A methionine near the end of the target's chain sits on a loop, with side chains from two of the binder's helices gathered around it. The target is a capsid protein, and the binder is a 94-residue helical miniprotein. Its first helix meets that methionine, while its second and third lie across neighbouring strands and loops. Every structure and binding effect here comes from computation, not measurement.

Target sequence: MIPYVLEGGVVAAAEVTIVKTPLIGPNLMFTSLSVLAMDDDNIIATFIEIGIINGTKLIPIDSTPGPFPANTSMTIYWPCMLGAGQGIYAKFSTPTDGDRLTVISHGILEKAVAYDFRASRMGP

Starting binder: DDEEDEAFFKKLRKELKEARKELKKLLKKLKKGDKKNRKELKEEFLQLMAKFLFLQNAFLEHREKNKKESKDAKKSLKKVVKVIFKILIIFMSQ

This is the structural model for those sequences.
Amino acid sequence: MIPYVLEGGVVAAAEVTIVKTPLIGPNLMFTSLSVLAMDDDNIIATFIEIGIINGTKLIPIDSTPGPFPANTSMTIYWPCMLGAGQGIYAKFSTPTDGDRLTVISHGILEKAVAYDFRASRMGP
Amino acid sequence: DDEEDEAFFKKLRKELKEARKELKKLLKKLKKGDKKNRKELKEEFLQLMAKFLFLQNAFLEHREKNKKESKDAKKSLKKVVKVIFKILIIFMSQ
């Protein structure tokens, strides 16, 4: 079990800017304690959305309306787990061009084990 | 379709309650400080984490289909992860 930080960053250059972390690798699990979305200047955006990257899909989990005071960040308490091919994203609406946008999650990285879902199946 | 979604979320909540109960039992064993069984308890914990990840992924696949039912399932997911985190802290604080 290893303390770990998932993070991604981008410089805002579009009316809607999406920041993504790397995806969790094979045979690994990440347990997120918290997710922080941050703009290094005023967040004048209408909202920030945080969610899970699941392969090519972006699944929204939570959002908060803007605008925010200068030099503030959004923290969303959605404790969740990520498996192989999953990550975290933050979507910023109308960030100021040139702002440094960051999504960061502190958590614990662990080795994945196989789960025998035959004993506990979920489906239609 | 709404009937299938309700049955799915009912199953999901039941499975999450069962997983939460097993995780609470494991947390209790770890708090007793039994050092000799820690490797076995860790393996049990990893299995329960994998089960939770499967259940969370099933939730994510169905989240958009029934927003009302998904709110209750989301609360159940949060309760399970809180117990997982308590166990993780114990293993990391050795």

Each mutant changes only the binder and is compared with the parent sequence, meaning the best design so far.

How does p.Lys42Asp/p.Leu46Ile/p.Gln56Met look for binding? Poor; predicted binding deteriorates sharply. In the parent, these second-helix residues supply a salt bridge to the target's Glu110, contact with its Val113 and a hydrogen bond to its Met81 backbone. Aspartate could repel Glu110, and methionine cannot replace that hydrogen bond, but the mutant's placement is too uncertain to check either idea.

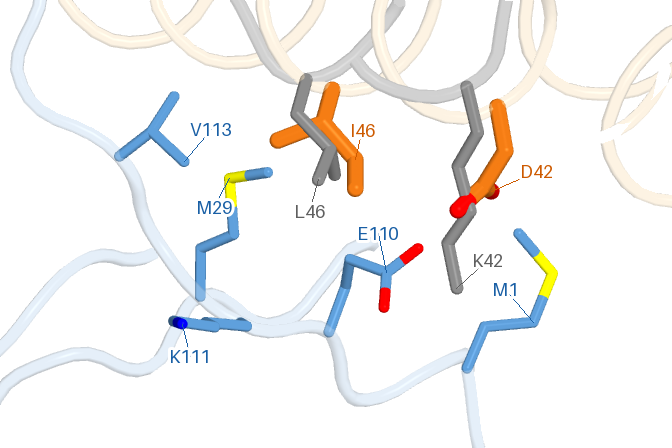
Changes p.Leu46Ile/p.Lys42Asp near the target's Glu110 and Val113, with old side chains gray, new ones orange and target residues blue. Dashes in these pictures mark polar contacts in a single prediction; a bond that most other predictions lack is treated as absent in the text.

Is p.Leu46Phe/p.Lys51Tyr/p.Leu88Met expected to increase affinity? No; little difference is expected, so the parent stays. Phenylalanine keeps leucine's contacts and also reaches the target's Met1, tyrosine still lies against its Tyr115, and methionine still meets its Met1, Thr31 and Ile108. The new side chains seem to do much the same jobs as the old.

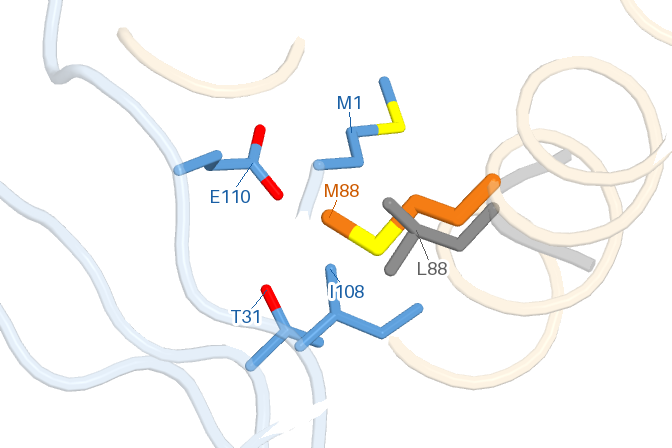
Change p.Leu88Met beside the target's Met1, Thr31 and Ile108.

What impact does p.Met49Trp/p.Leu55Trp/p.Met92Tyr have on binding strength? Predicted strength drops steeply. The original flexible side chains fit against the target's Met29 and Met81, its Met122, and its Met1, Pro3 and Ile108, respectively. Rigid rings may be too bulky for these spots, though no reliable pose emerges to show a clash.

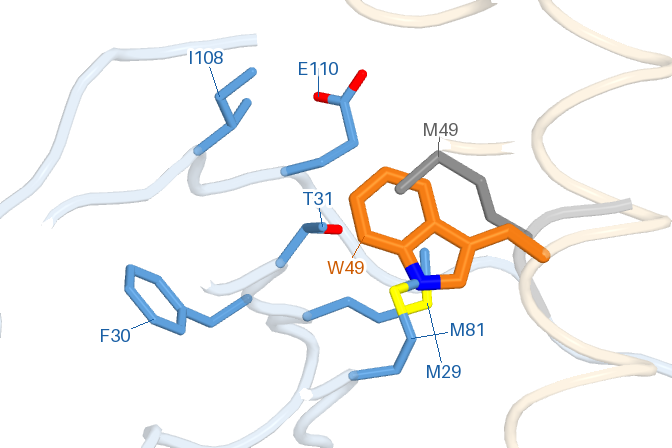
Change p.Met49Trp among the target's Met29, Thr31 and Met81.

Is the interaction likely to be reinforced by p.Lys51Glu/p.Asn57Tyr/p.Lys74Leu? No, it is predicted to be badly undermined. Glutamate keeps the contact with the target's Tyr115, but tyrosine loses asparagine's hydrogen bond to the target's Gln86. On the third helix, leucine gives up lysine's bond to the target's Ile61 backbone. Either lost bond could contribute.

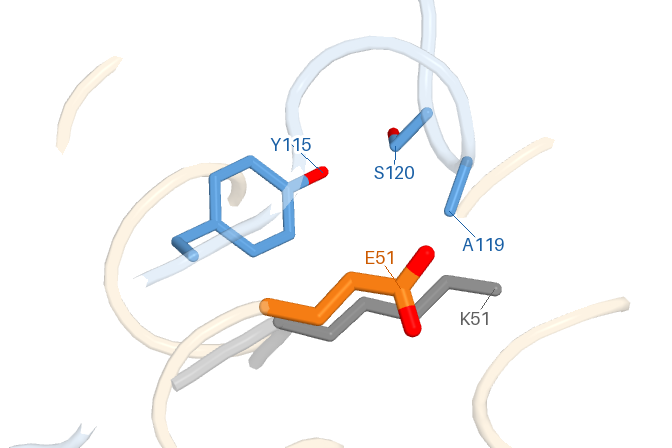
Change p.Lys51Glu next to the target's Tyr115 and Ser120.

How does p.Ala50Pro compare with the parent sequence in affinity? It falls far short in the prediction. Proline still touches the target's Val113 and Tyr115, but the binder's Leu46 loses the former and its Phe54 the latter. Proline cannot donate a backbone hydrogen bond, so it probably distorts the second helix, shifting the turns on either side.

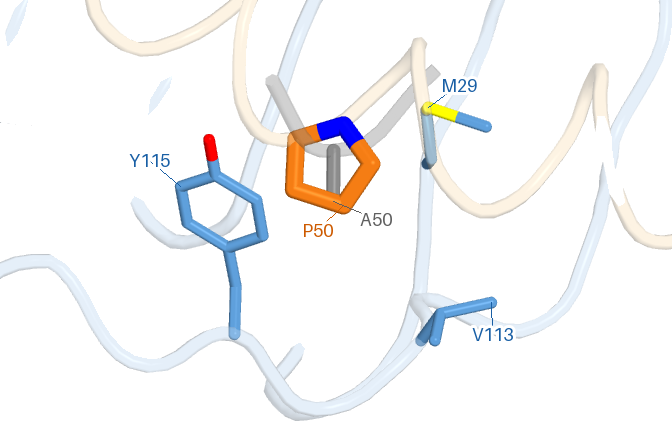
Change p.Ala50Pro facing the target's Val113 and Tyr115.

Does p.Lys82Glu weaken or strengthen binding? Neither; predicted binding is steady, and the change is left behind. This third-helix position makes no lasting target contact with either side chain, which may be why reversing its charge matters so little.

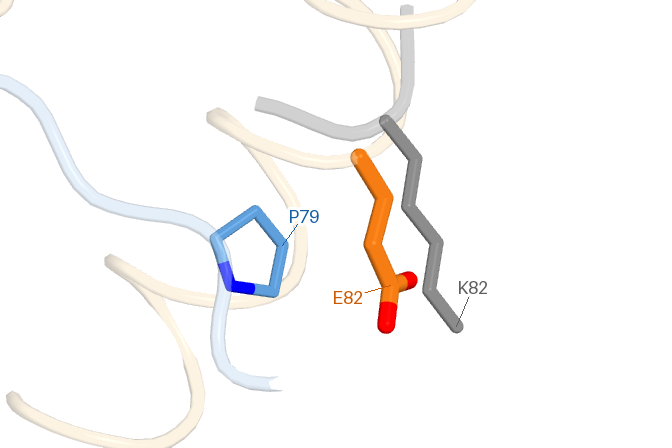
Change p.Lys82Glu with the target's Pro79.

How does p.Leu88Gln look for binding? Promising; predicted binding improves, and this becomes the parent sequence. Glutamine keeps leucine's contacts with the target's Met1 and Ile108 and adds a hydrogen bond to its Thr31. A polar tip seems to suit a threonine set among greasy neighbours. The binder's Glu64 also gains a salt bridge to the target's Lys57, although that appeared earlier in a mutant with no overall gain.

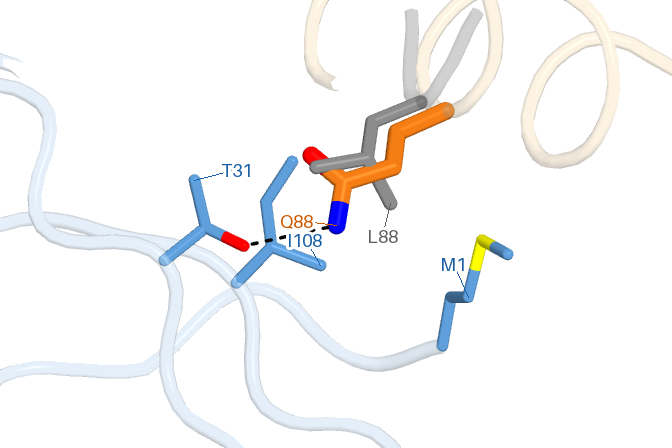
Change p.Leu88Gln with the target's Met1, Thr31 and Ile108.

Is p.Leu55Ile expected to increase affinity? No; it is expected to stay about level, and leucine remains. Isoleucine, which branches closer to the backbone, loses leucine's contact with the target's Met122. Other binder residues surround that methionine, so this contact appears dispensable.

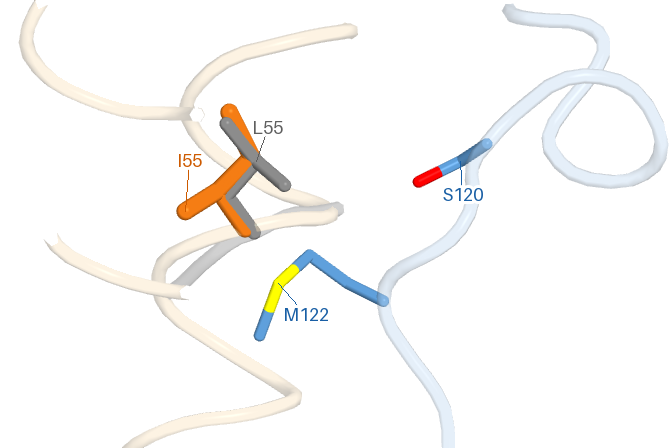
Change p.Leu55Ile near the target's Ser120 and Met122.

What does p.Phe8Ile/p.Leu46Lys/p.Ala50Phe do to binding strength? It decreases greatly in the model. The first helix lets go of the target's Met122 at positions 8, 11, 12 and 15. Lysine only grazes the target's Lys111 where leucine lay against Glu110 and Val113, and phenylalanine trades alanine's Val113 contact for the target's Met29 and Ala114. A large ring in alanine's place may pry the surfaces apart, but the changes cannot be separated.

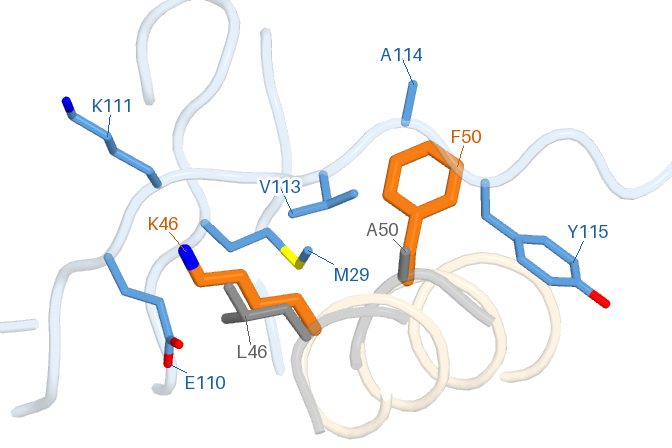
Changes p.Ala50Phe/p.Leu46Lys around the target's Lys111, Val113 and Tyr115.

Is p.Asn57Leu likely to reinforce the interaction? No, a severe weakening is predicted. Leucine is close to asparagine in size but cannot hydrogen-bond to the target's Gln86, and it makes only faint contact in return. Since this change comes alone, it is good evidence that the position needs its polar amide.

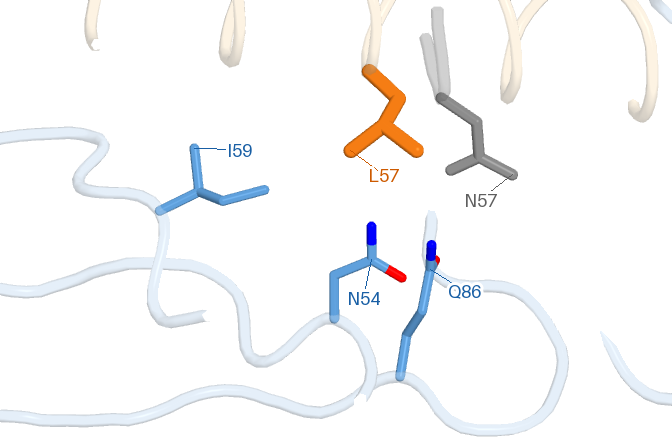
Change p.Asn57Leu beside the target's Asn54, Ile59 and Gln86.

How does p.Glu15Met/p.Lys74Arg/p.Gln88Asn compare with the parent in affinity? It is predicted to fall well short. Methionine only brushes the target's Met122, which glutamate lay against, and arginine loses the bond to the target's Ile61 backbone. Asparagine, a carbon shorter than glutamine, no longer bonds to the target's Thr31. Reach may matter there, though any of these losses could count.

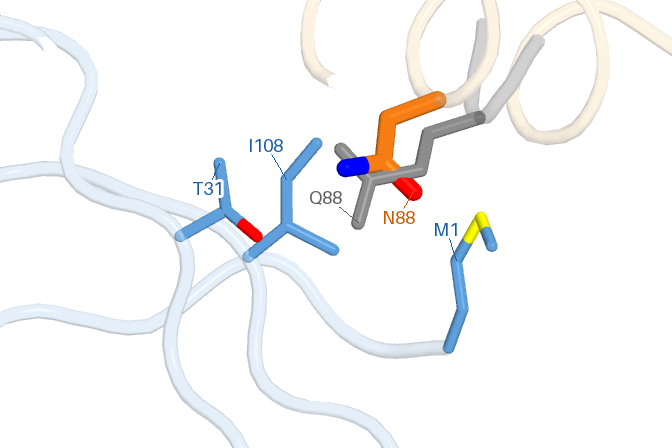
Change p.Gln88Asn near the target's Met1, Thr31 and Ile108.

Does p.Phe52Leu/p.Leu53Gln/p.Glu64Thr weaken or strengthen binding? It weakens predicted binding. Position 52 still touches the target's Met81, with a smaller side chain. Glutamine gains a hydrogen bond to the target's Gln86 but puts a polar group against its Met29 and Met81, while threonine loses the salt bridge to its Lys57. The new bond apparently cannot repay the combined cost.

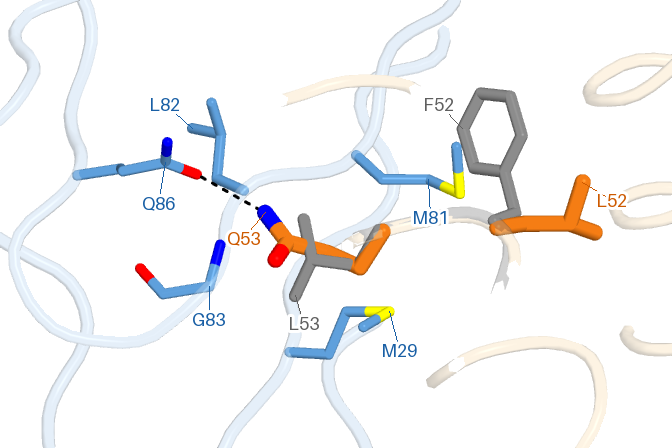
Changes p.Leu53Gln/p.Phe52Leu by the target's Met29, Met81 and Gln86.

How does p.Val81Glu look for binding? Poor; modelled binding deteriorates. Valine nestles against the target's Pro79 and Cys80. Glutamate hydrogen-bonds to the target's Trp78 but loses Cys80, and contacts along the binder's second helix slip too. This spot seems to prefer a compact hydrophobic group to a charge.

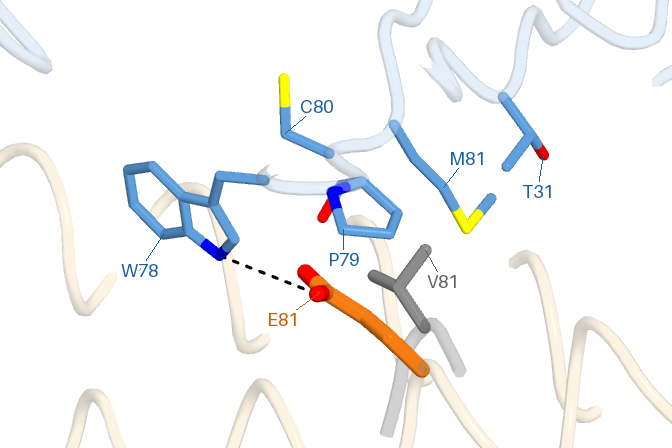
Change p.Val81Glu at the target's Trp78, Pro79 and Cys80.

Is p.Ala58Lys/p.Lys82Glu expected to increase affinity? Yes, an increase is expected, and both changes join the parent sequence. Alanine hardly reached the target's Met122, whereas lysine lays its long chain against it and hydrogen-bonds to the backbone of the target's Pro124. Glutamate now bonds to the target's Tyr77. Its earlier neutral showing points toward lysine as the contributor, but that was in a different parent.

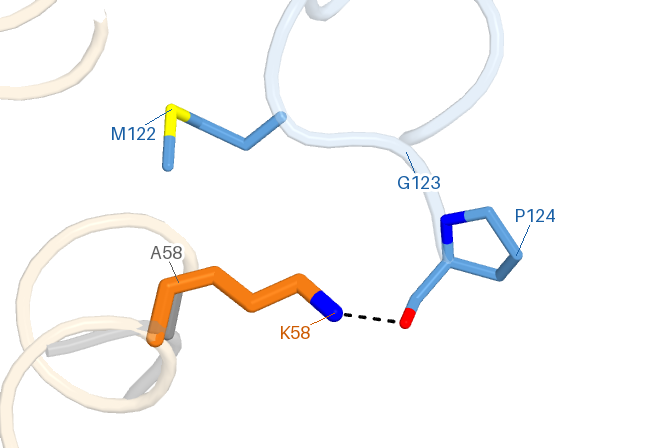
Change p.Ala58Lys alongside the target's Met122, Gly123 and Pro124.

What impact does p.Lys51Arg/p.Lys74Glu have on binding strength? Predicted strength decreases. Arginine preserves the contact with the target's Tyr115, but glutamate cannot donate lysine's hydrogen bond to the target's Ile61 backbone. The binder's Arg63 also loses its backbone bond to the target's Pro60. This stretch probably favors donors, since backbone carbonyls offer a carboxylate nothing.

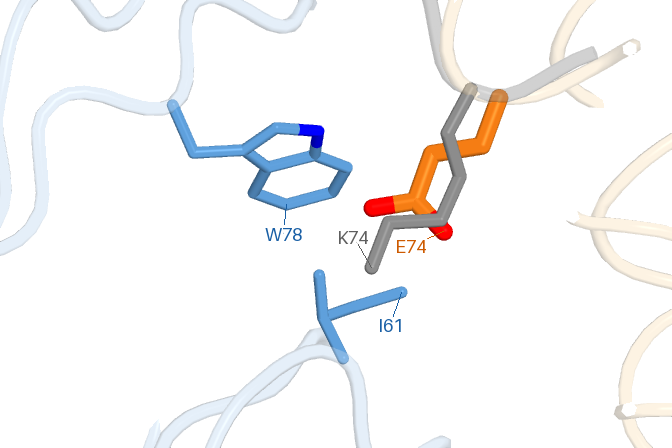
Change p.Lys74Glu near the target's Ile61 and Trp78.

Is the interaction likely to be reinforced by p.Phe54Trp/p.Gln56Ile/p.Glu82Ile? No, the prediction has it undermined. Tryptophan meets the same target residues as phenylalanine, including Tyr115, Phe117 and Met122. The isoleucines forfeit hydrogen bonds to the target's Met81 backbone and Tyr77, and a new contact with its Cys80 seems insufficient compensation.

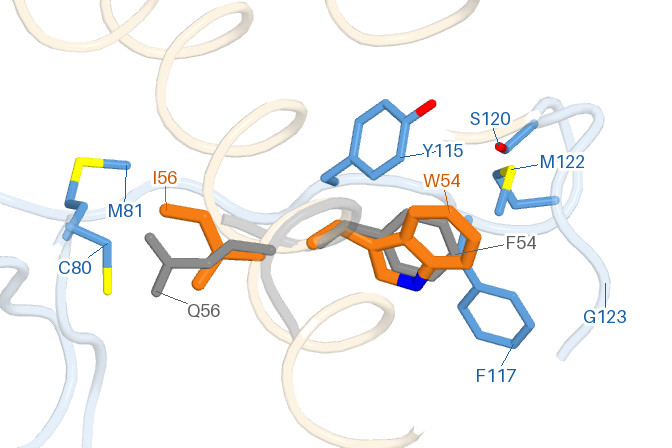
Changes p.Phe54Trp/p.Gln56Ile with the target's Met81, Tyr115, Phe117 and Met122.

How does p.Glu64Tyr compare with the parent in affinity? It falls short in the model. Glutamate pairs with the target's Lys57 and touches its Ile59, while tyrosine finds no stable partner. The binder's neighbouring Arg63 loses its hold as well, suggesting that glutamate helps secure this part of the second helix.

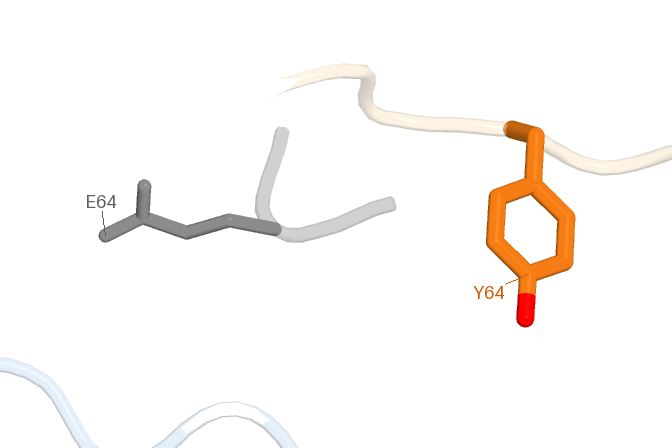
Change p.Glu64Tyr, with the old binder laid onto the new pose and no target residue close enough to draw.

Does p.Phe59Trp/p.Lys74Arg/p.Phe85Tyr weaken or strengthen binding? It strengthens predicted binding, and the mutant becomes the parent sequence. Tryptophan reaches the target's Ile61 where phenylalanine had no steady contact. Arginine bonds to the backbone of the target's Pro79 in place of Ile61, and tyrosine keeps the contacts with its Leu33 and Ile108. No single change can take the credit, and arginine also featured in a much poorer mutant, so its value may depend on its neighbours.

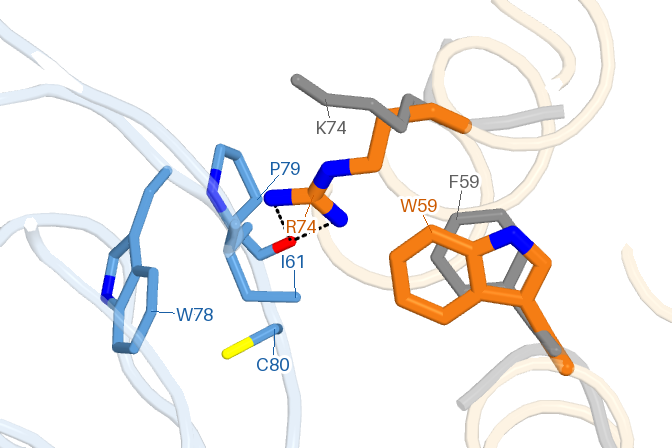
Changes p.Lys74Arg/p.Phe59Trp around the target's Ile61, Trp78 and Pro79.

How does p.Phe8Leu/p.Glu18Asp/p.Leu60Asn look for binding? Poor; predicted binding deteriorates markedly. Leucine still touches the target's Met122, but the shorter aspartate loses the salt bridge to its Arg121. Asparagine at 60 keeps the target's Ile59 but loses Ile52, and the binder's Trp59 and Arg74 lose their holds too. A polar group may sit badly against these isoleucines.

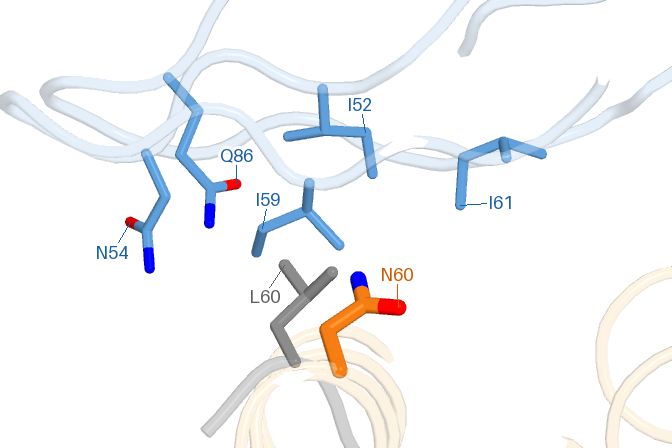
Change p.Leu60Asn by the target's Ile52, Ile59 and Ile61.

The best design overall carries p.Ala58Lys/p.Phe59Trp/p.Lys74Arg/p.Lys82Glu/p.Phe85Tyr/p.Leu88Gln. It is predicted to bind far better than the starting design, with a confidently modelled interface.

Final binder: DDEEDEAFFKKLRKELKEARKELKKLLKKLKKGDKKNRKELKEEFLQLMAKFLFLQNKWLEHREKNKKESKDARKSLKKVVEVIYKIQIIFMSQ

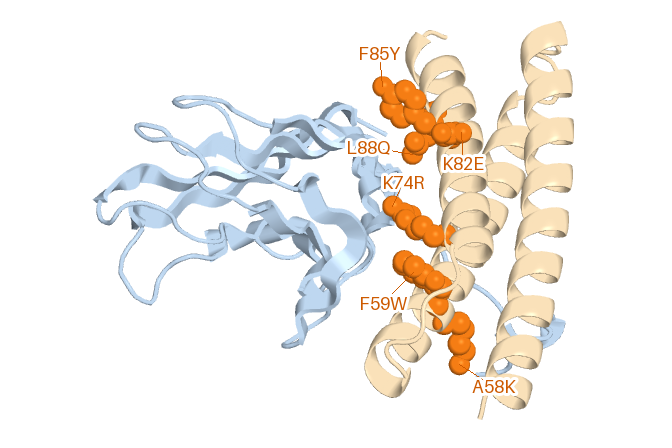
The final complex, with the target pale blue, the binder pale orange and side chains that differ from the start as orange spheres.

So what does this target want? The predictions favor an intact second helix with a hydrophobic face. Binder Met49, Phe52 and Leu53 cover the target's Met81, Leu46 and a small Ala50 meet its Val113, and Leu60 rests on its Ile52 and Ile59. Binder Phe8 and Phe54 flank the target's Met122, while a compact Val81 suits its Pro79 and Cys80.

Around that face, they favor polar side chains with the right reach. The clearest cases are binder Asn57 for the target's Gln86, Gln88 for its Thr31, and Glu64 near its Asn54 and Lys57. Support from combined changes extends to binder Gln56, Lys58 and Arg74 as donors to the target's backbone, Glu18 and Glu82 for its Arg121 and Tyr77, and Trp59 against its Ile61.

The predictions argue against proline at binder position 50, a hydrophobic residue at 57, glutamate at 81 and tyrosine at 64. Less directly, they discourage large rings at 49 and 50, an acid at 42 or 74, and shortening a side chain that only just reaches its partner.